The target is the DNA repair protein RadC from Desulfovibrio, or possibly one domain of it. The site is largely helical and mixes nonpolar with charged and polar side chains. The binder is a nanobody, numbered sequentially along its chain, as is the target. All structures and effects on binding described here come from prediction, not from laboratory experiments.

Target sequence: MARHAAAPLLQGKEIATPQAVAEMARARLAGSQQEECWLAMVNAGNRLMAWERLRQGNVESVPLLPRDVLEPALRYKASGIILVHNHPGGQTRPSQPDIIFTNTVRELAVNMGLRFLDHVIVTDNGCYSICQCRHL

Starting nanobody: QVQLVESGGGLVRPGGSLRLSCAASGSISSFFDVGWYRQAPGKQRELVARILDSGFINYADSVKGRFTISRDNAKNAVYLQMNSLKPEDTAVYYCNAIKALGRVYSYWGQGTQVTVSS

Modelled complex:
Amino acid sequence: MARHAAAPLLQGKEIATPQAVAEMARARLAGSQQEECWLAMVNAGNRLMAWERLRQGNVESVPLLPRDVLEPALRYKASGIILVHNHPGGQTRPSQPDIIFTNTVRELAVNMGLRFLDHVIVTDNGCYSICQCRHL
Amino acid sequence: QVQLVESGGGLVRPGGSLRLSCAASGSISSFFDVGWYRQAPGKQRELVARILDSGFINYADSVKGRFTISRDNAKNAVYLQMNSLKPEDTAVYYCNAIKALGRVYSYWGQGTQVTVSS
């Protein structure tokens, strides 16, 4: 597996599709033994504005809440968001809690005028789009 | 179940001020956010200002520095102080509240007219 942990994230030159964000995130999270949750924030042209870590396993003991996703998006004045997390055990299938959290964040985003583009699970074995219900 | 009622709209000259109030019939302490939107004739409804349950406040660029949103949980009320009003602020102003309790619910008031005109 090629390692790209130090490479700049898209640098605003590419369209940050769910596929592109998943590929970048997989490279950054390769070999990680901790569940991390990241937020990609895009402008109206779907170019990446910011990439922010929301959760790192044993560093943060409190649950990740929908406002932890949405406040950064509002702070950066994002037009849309892509949520990303890894499963260190290699399982790409979303858990029921993953699905419930995704649905809550998506509904809140829509009601707040923010586009929710996807929630992607990344592993060493592949990537899964929760919103498209398919492997990427 | 939750009713929102706006008041405080009216006619005002450019440069004037108005204070909008939104009274909620139920407890607002559990709302994810509360805020104000506006809609001018022929335009889409747009955000003016919102407050999240954390206290984070988000303003539209067009009103930042002129409008101030606040909330009073004890009175179940949300306020919008509008200063330095301009003709382009003319719109119907709507109170909105979002509740996330198992499901996401969005509540809207019926609106109050603000007209800024010579």
């Amino acid at each position: 597996m090629a390692r790209h942990a130090a490479a700049p994230l898209l640098q605003g030159k590419e369209i940050a599709t769910p596929q592109a964000v998943a590929e970048m995130a997989r490279a950054r999270l390769a070999g990680s033994q901790q569940e991390e949750c990241w937020l990609a924030m895009v402008n109206a042209g779907n170019r990446l504005m910011a990439w922010e870590r929301l959760r790192q396993g044993n560093v943060e003991s409190v649950p990740l809440l929908p406002r932890d996703v949405l406040e950064p998006a509002l702070r950066y004045k994002a037009s849309g968001i892509i949520l990303v997390h890894n499963h260190p055990g290699g399982q790409t299938r979303p858990s029921q809690p993953d699905i419930i959290f995704t649905n809550t964040v998506r509904e809140l985003a829509v009601n707040m005028g923010l586009r929710f583009l996807d929630h992607v699970i990344v592993t060493d074995n592949g990537c899964y789009s929760i919103c498209q219900c398919r492997h990427l | 179940q939750v009713q929102l009622v706006e008041s405080g709209g009216g006619l005002v000259r450019p440069g004037g001020s108005l204070r909008l109030s939104c009274a909620a019939s139920g407890s607002i302490s559990s709302f994810f956010d509360v805020g104000w939107y506006r809609q001018a004739p022929g335009k889409q409804r747009e955000l003016v200002a919102r407050i999240l349950d954390s206290g984070f406040i988000n303003y539209a660029d067009s009103v930042k520095g002129r409008f101030t949103i606040s909330r009073d949980n004890a009175k179940n009320a949300v306020y919008l102080q509008m200063n330095s009003l301009k003709p382009e602020d003319t719109a119907v102003y709507y109170c909105n509240a979002i509740k996330a309790l198992g499901r996401v619910y969005s509540y809207w008031g019926q609106g109050t007219q603000v007209t800024v005109s010579s």

In the starting model, the binder's CDR1 and CDR2 face the target's Arg67, Glu71, Leu74, Arg75 and Met112, while CDR3 lies along Glu107, Leu108 and Asn111. The framework reaches Lys77, in a target loop.

The first round makes Tyr105Ser in CDR3, and the variant comes out far behind the starting design in the prediction. Tyr105 has no lasting contact with the target, yet with serine the complex cannot be placed reliably. The contacts do not explain this, though the ring may support the loop's shape.

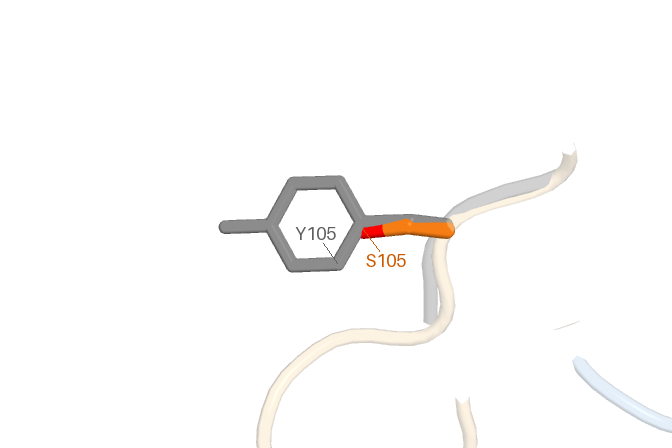
Tyr105Ser overlaid on the earlier pose, with the old side chain gray, the new one orange and no target residue (blue in these close-ups) near enough to draw. Each close-up shows one of several predicted models, with close polar atoms joined by dashes; the text goes by what most predictions agree on, which may be fewer bonds.

Asp53Tyr, in CDR2, has a negative predicted effect. The aspartate forms a salt bridge with the target's Arg67, and the tyrosine variant finds no dependable binding position. Replacing a compact anion with a bulky neutral ring probably costs that pairing.

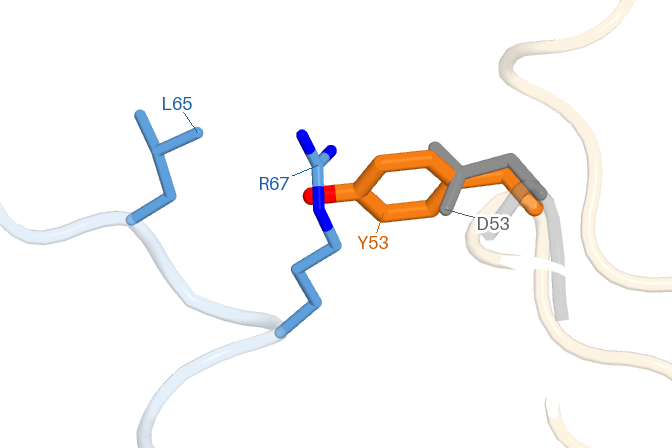
Asp53Tyr overlaid on the earlier pose, with the target's Leu65 and Arg67.

With Ala100Leu in CDR3, the modelled interface improves. Alanine only grazes the target's Leu108, whereas leucine rests against Thr104, so the longer side chain seems to fill nonpolar space that a methyl group cannot reach. This becomes the best design so far.

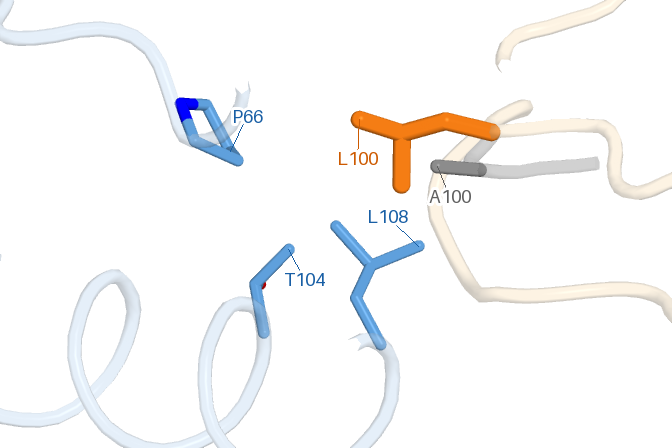
Ala100Leu with the target's Pro66, Thr104 and Leu108.

The next round combines Asp33Ala in CDR1 with Ile57Thr in CDR2 and comes out ahead in the prediction, so both are kept. Position 33 just brushes the target's Met112 before and after, and position 57 makes no persistent contact either way. The changes appear elsewhere: the binder's Ile98 gains Met112 and its Ser106 hydrogen-bonds to Asn111, while Arg50 loses Leu74, Phe56 loses Glu71, and Leu100 leaves Thr104, now lying against Leu108. Removing a charge beside methionine may help, but neither substitution can be credited alone.

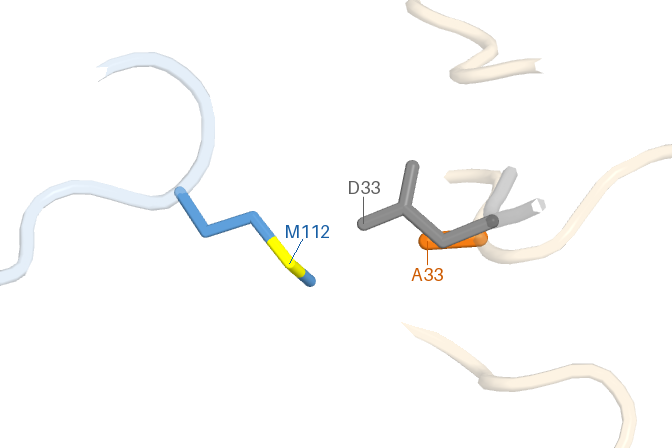
Asp33Ala with the target's Met112.

Leu100Lys makes the modelled interface deteriorate sharply. Leucine's contact with the target's Leu108 gives way to an uncertain pose. A positive charge is plausibly unwelcome on this nonpolar patch, especially with the target's Arg67 nearby.

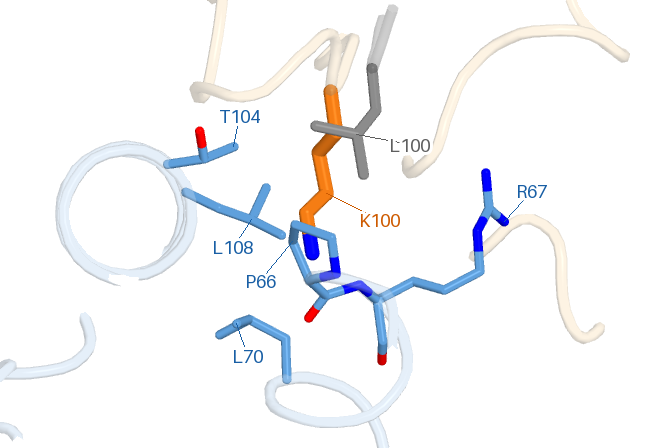
Leu100Lys overlaid on the earlier pose, with the target's Pro66, Arg67, Leu70, Thr104 and Leu108.

Leu100Phe also falls behind in the prediction, though by less. The ring sits against the target's Thr104 instead of Leu108, and the binder's Ser106 loses its hydrogen bond to Asn111. Shape evidently matters as well as hydrophobicity, with leucine fitting better than either the small alanine or a rigid ring.

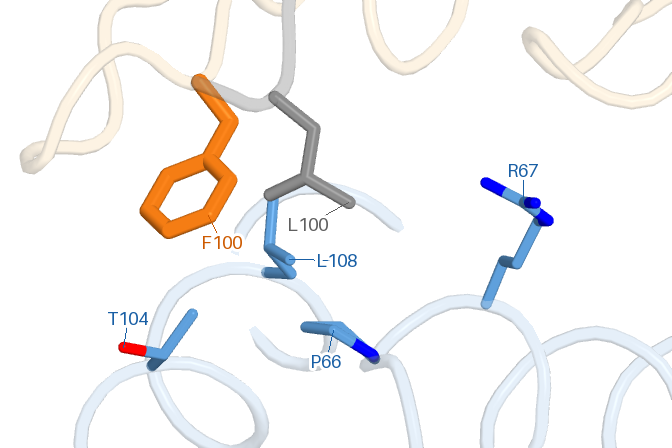
Leu100Phe with the target's Pro66, Arg67, Thr104 and Leu108.

For Phe32Lys in CDR1, the predicted effect is strongly negative. Phenylalanine lies against the target's Arg67, Leu108 and Met112, bridging both helical stretches of the site, and with lysine no convincing complex emerges. The likely cost is losing a broad nonpolar face while putting a cation beside arginine.

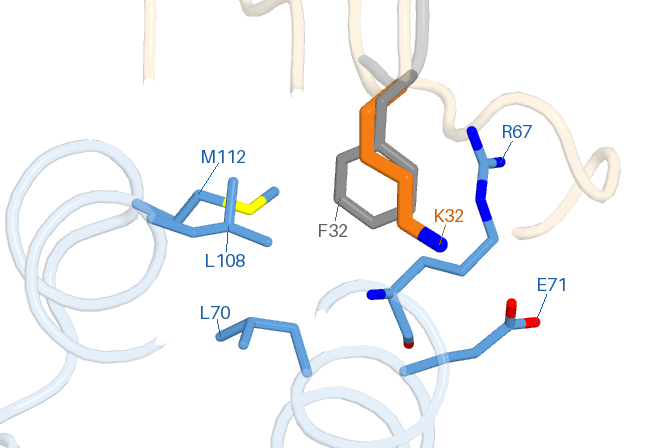
Phe32Lys overlaid on the earlier pose, with the target's Arg67, Leu70, Glu71, Leu108 and Met112.

Phe32His likewise comes out far behind in the prediction. Histidine keeps a flat ring where phenylalanine met those same target residues, but the pose is again unresolved. Taken with lysine, this suggests that the position needs a large hydrophobic surface, which a smaller, polar ring cannot supply.

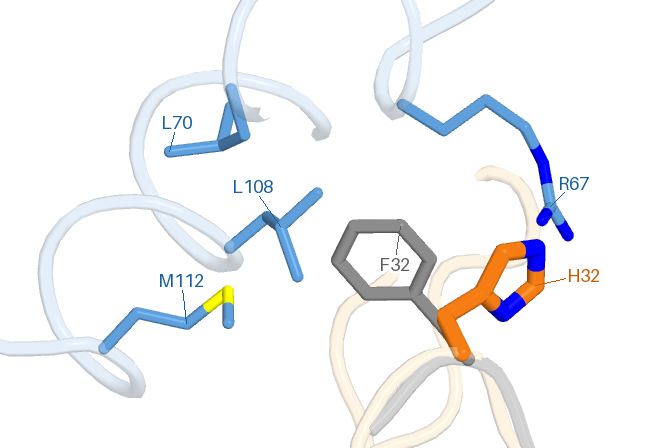
Phe32His overlaid on the earlier pose, with the target's Arg67, Leu70, Leu108 and Met112.

The modelled interface deteriorates greatly with Gly102Phe in CDR3. Glycine skims the target's Thr104, while phenylalanine finds no regular partner, and both the Ile98 contact with the target's Met112 and the Ser106 bond to its Asn111 disappear. Glycine may permit a backbone turn that positions the rest of the loop.

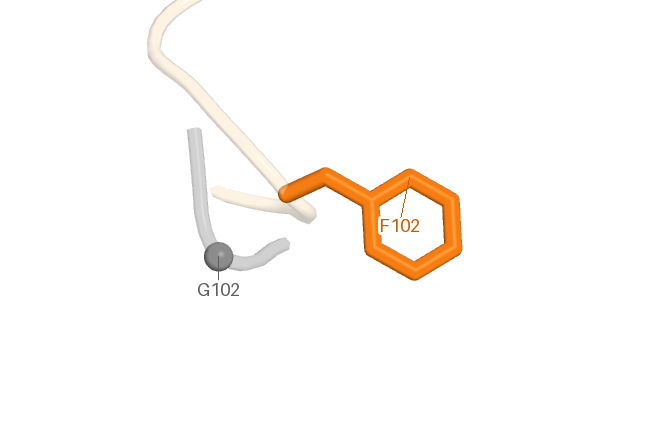
Gly102Phe, with no target residue close enough to draw.

Arg50Lys in CDR2 together with Ser106Gly in CDR3 has a large negative effect in the prediction. The arginine lies against the target's Met112 and hydrogen-bonds to its backbone, the serine bonds to Asn111, and the variant cannot be positioned with confidence. Lysine keeps the charge without arginine's reach and flat bonding group, and glycine has no hydroxyl, so either change could be responsible.

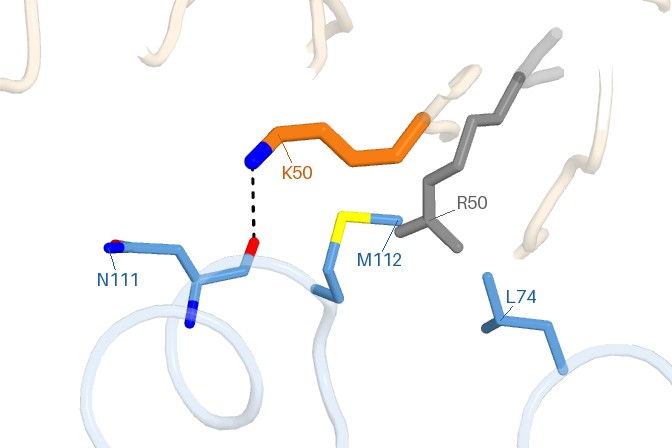
Arg50Lys with the target's Leu74, Asn111 and Met112.

Leu52Val, in CDR2, comes out behind in the prediction. Leucine nestles against the target's Glu71 and Leu74, whereas valine makes only glancing contact with Leu74 and Met112. One carbon shorter, it apparently cannot reach far enough to sit snugly on the helix.

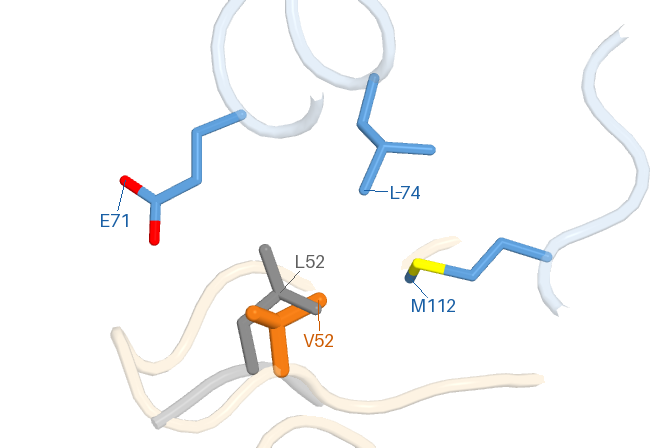
Leu52Val with the target's Glu71, Leu74 and Met112.

The predicted effect of Ile98Tyr in CDR3 is heavily negative. Isoleucine fits against the target's Asn111 and Met112, and tyrosine leaves the binding arrangement undetermined. The space probably suits a compact aliphatic group better than a long ring with a polar tip.

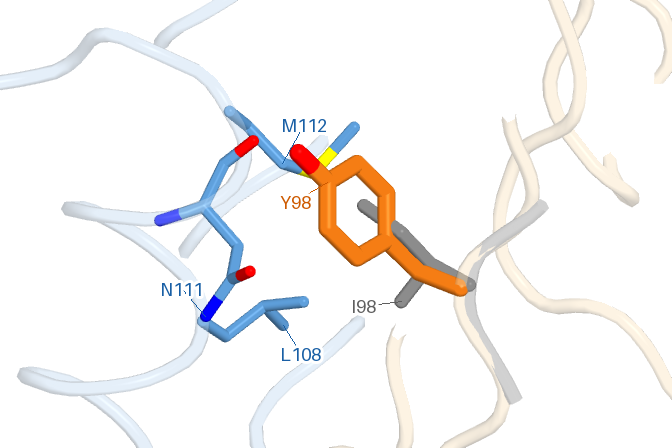
Ile98Tyr overlaid on the earlier pose, with the target's Leu108, Asn111 and Met112.

Pairing Gly102Leu with Ser106Glu in CDR3 puts the design far behind in the prediction. The glycine was lightly touching the target's Thr104 and the serine was bonded to Asn111, but no trustworthy pose remains. The result is consistent with position 102 disliking bulk, although the glutamate could equally be the cause.

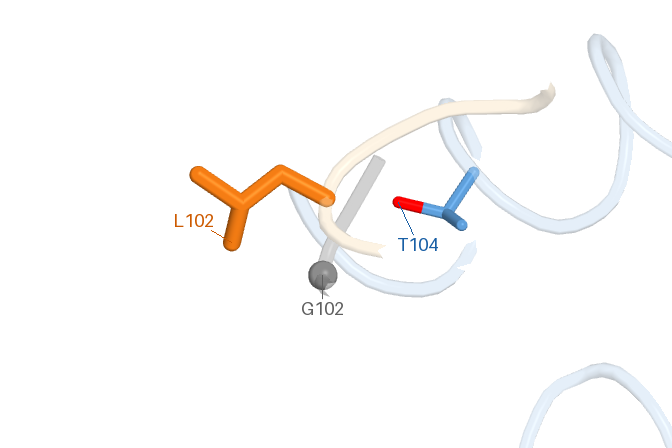
Gly102Leu overlaid on the earlier pose, with the target's Thr104.

With Ser106Asp alone, the modelled interface deteriorates severely. Serine's hydrogen bond to the target's Asn111 is replaced by an ill-defined complex. Serine can both donate and accept a hydrogen bond, whereas a carboxylate only accepts and is costly to shield from water. A small neutral hydroxyl seems preferred, which also fits the paired glycine and glutamate variants.

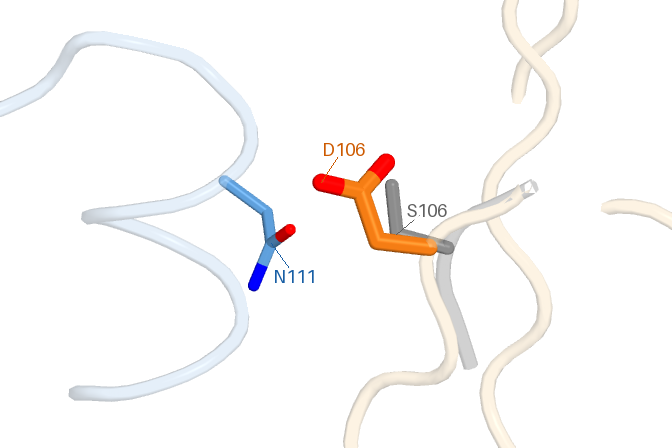
Ser106Asp overlaid on the earlier pose, with the target's Asn111.

Asn58Asp, in CDR2, has a positive predicted effect and is carried forward. Asparagine only grazes the target's Leu74, but aspartate forms a salt bridge with Lys77, and the binder's Arg50 regains its contact with Leu74. The two side chains are almost the same size, so the gain most likely comes from placing a negative charge within reach of lysine.

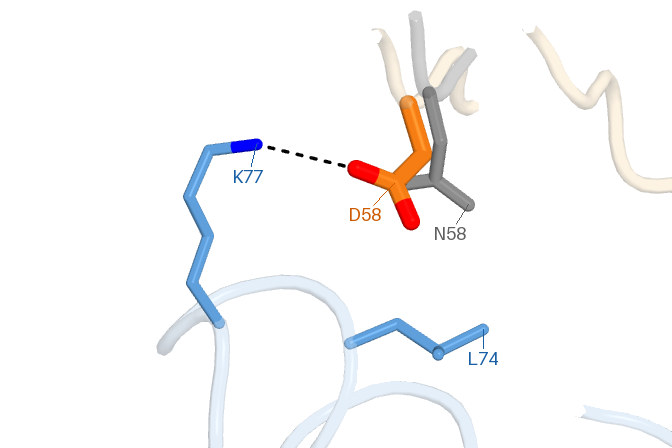
Asn58Asp with the target's Leu74 and Lys77.

Phe56Tyr in CDR2 and Leu100Asp in CDR3, made together, come out a long way behind in the prediction. Phe56 lies along the target's Leu74 and Arg75, Leu100 now meets Arg67 and Leu108, and the variant has no reliable placement. Both substitutions add polarity to packed surfaces. The earlier lysine result casts suspicion on a charge at 100, but this round cannot separate the two.

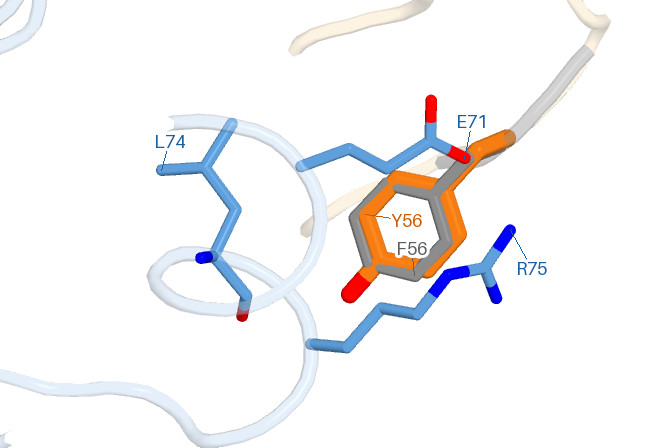
Phe56Tyr overlaid on the earlier pose, with the target's Glu71, Leu74 and Arg75.

Arg103Lys in CDR3 leaves the prediction essentially unchanged and is not adopted. Arginine has only a marginal contact with the target's Glu107, and lysine has no consistent one. With the charge preserved at the edge of the interface, there seems little to lose.

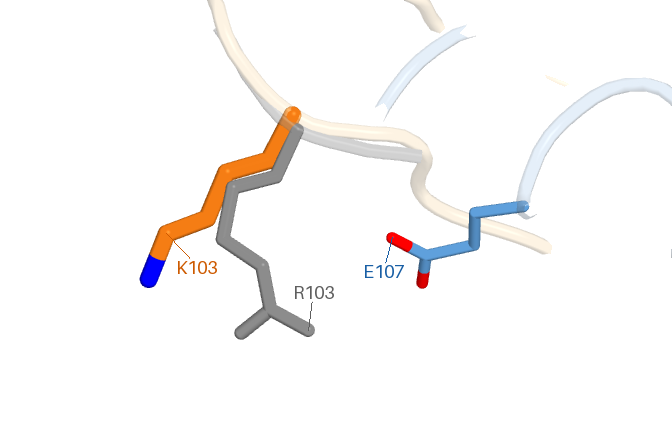
Arg103Lys with the target's Glu107.

Phe31Leu in CDR1 comes out level with the best design so far in the prediction, and phenylalanine stays. Neither side chain engages the target steadily, in contrast to the neighbouring Phe32.

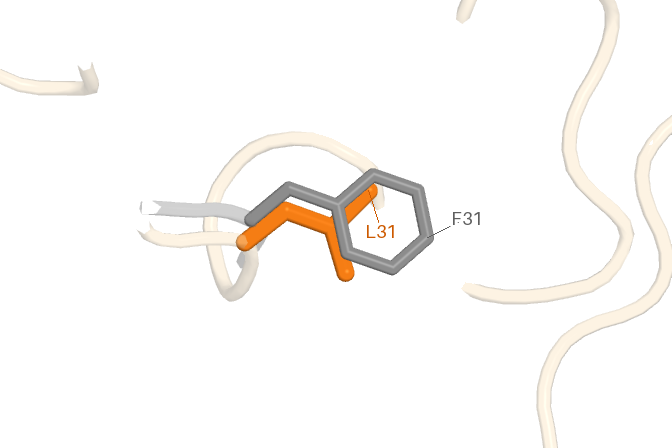
Phe31Leu, with no target residue close enough to draw.

The best design overall carries Asp33Ala, Ile57Thr, Asn58Asp and Ala100Leu. It comes out far ahead of the start in the prediction, with moderate confidence in the modelled interface.

Final nanobody: QVQLVESGGGLVRPGGSLRLSCAASGSISSFFAVGWYRQAPGKQRELVARILDSGFTDYADSVKGRFTISRDNAKNAVYLQMNSLKPEDTAVYYCNAIKLLGRVYSYWGQGTQVTVSS

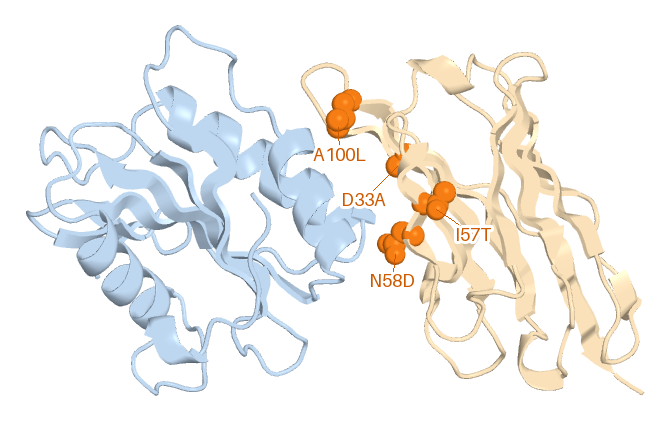
The whole final complex, with the target pale blue, the binder pale orange and the side chains that differ from the start as orange spheres.

The predictions favor a binder that covers the target's Leu74, Leu108 and Met112 with well-fitted nonpolar side chains: phenylalanine at 32, leucine at 52 and 100, and a compact aliphatic residue at 98. Around this core they favor aspartates at 53 and 58, opposite the target's Arg67 and Lys77, and a small hydroxyl at 106 for Asn111. The binder's Arg50, Ser54, Phe56 and Val104 also contribute contacts, though none is varied alone. Positions 31 and 103 tolerate conservative changes. The predictions argue against polar residues at 32, charge at 100 or 106, a shorter side chain at 52, aromatic rings at 53, 98, 100 or 102, and trimming Tyr105, which appears to matter even without a steady contact of its own.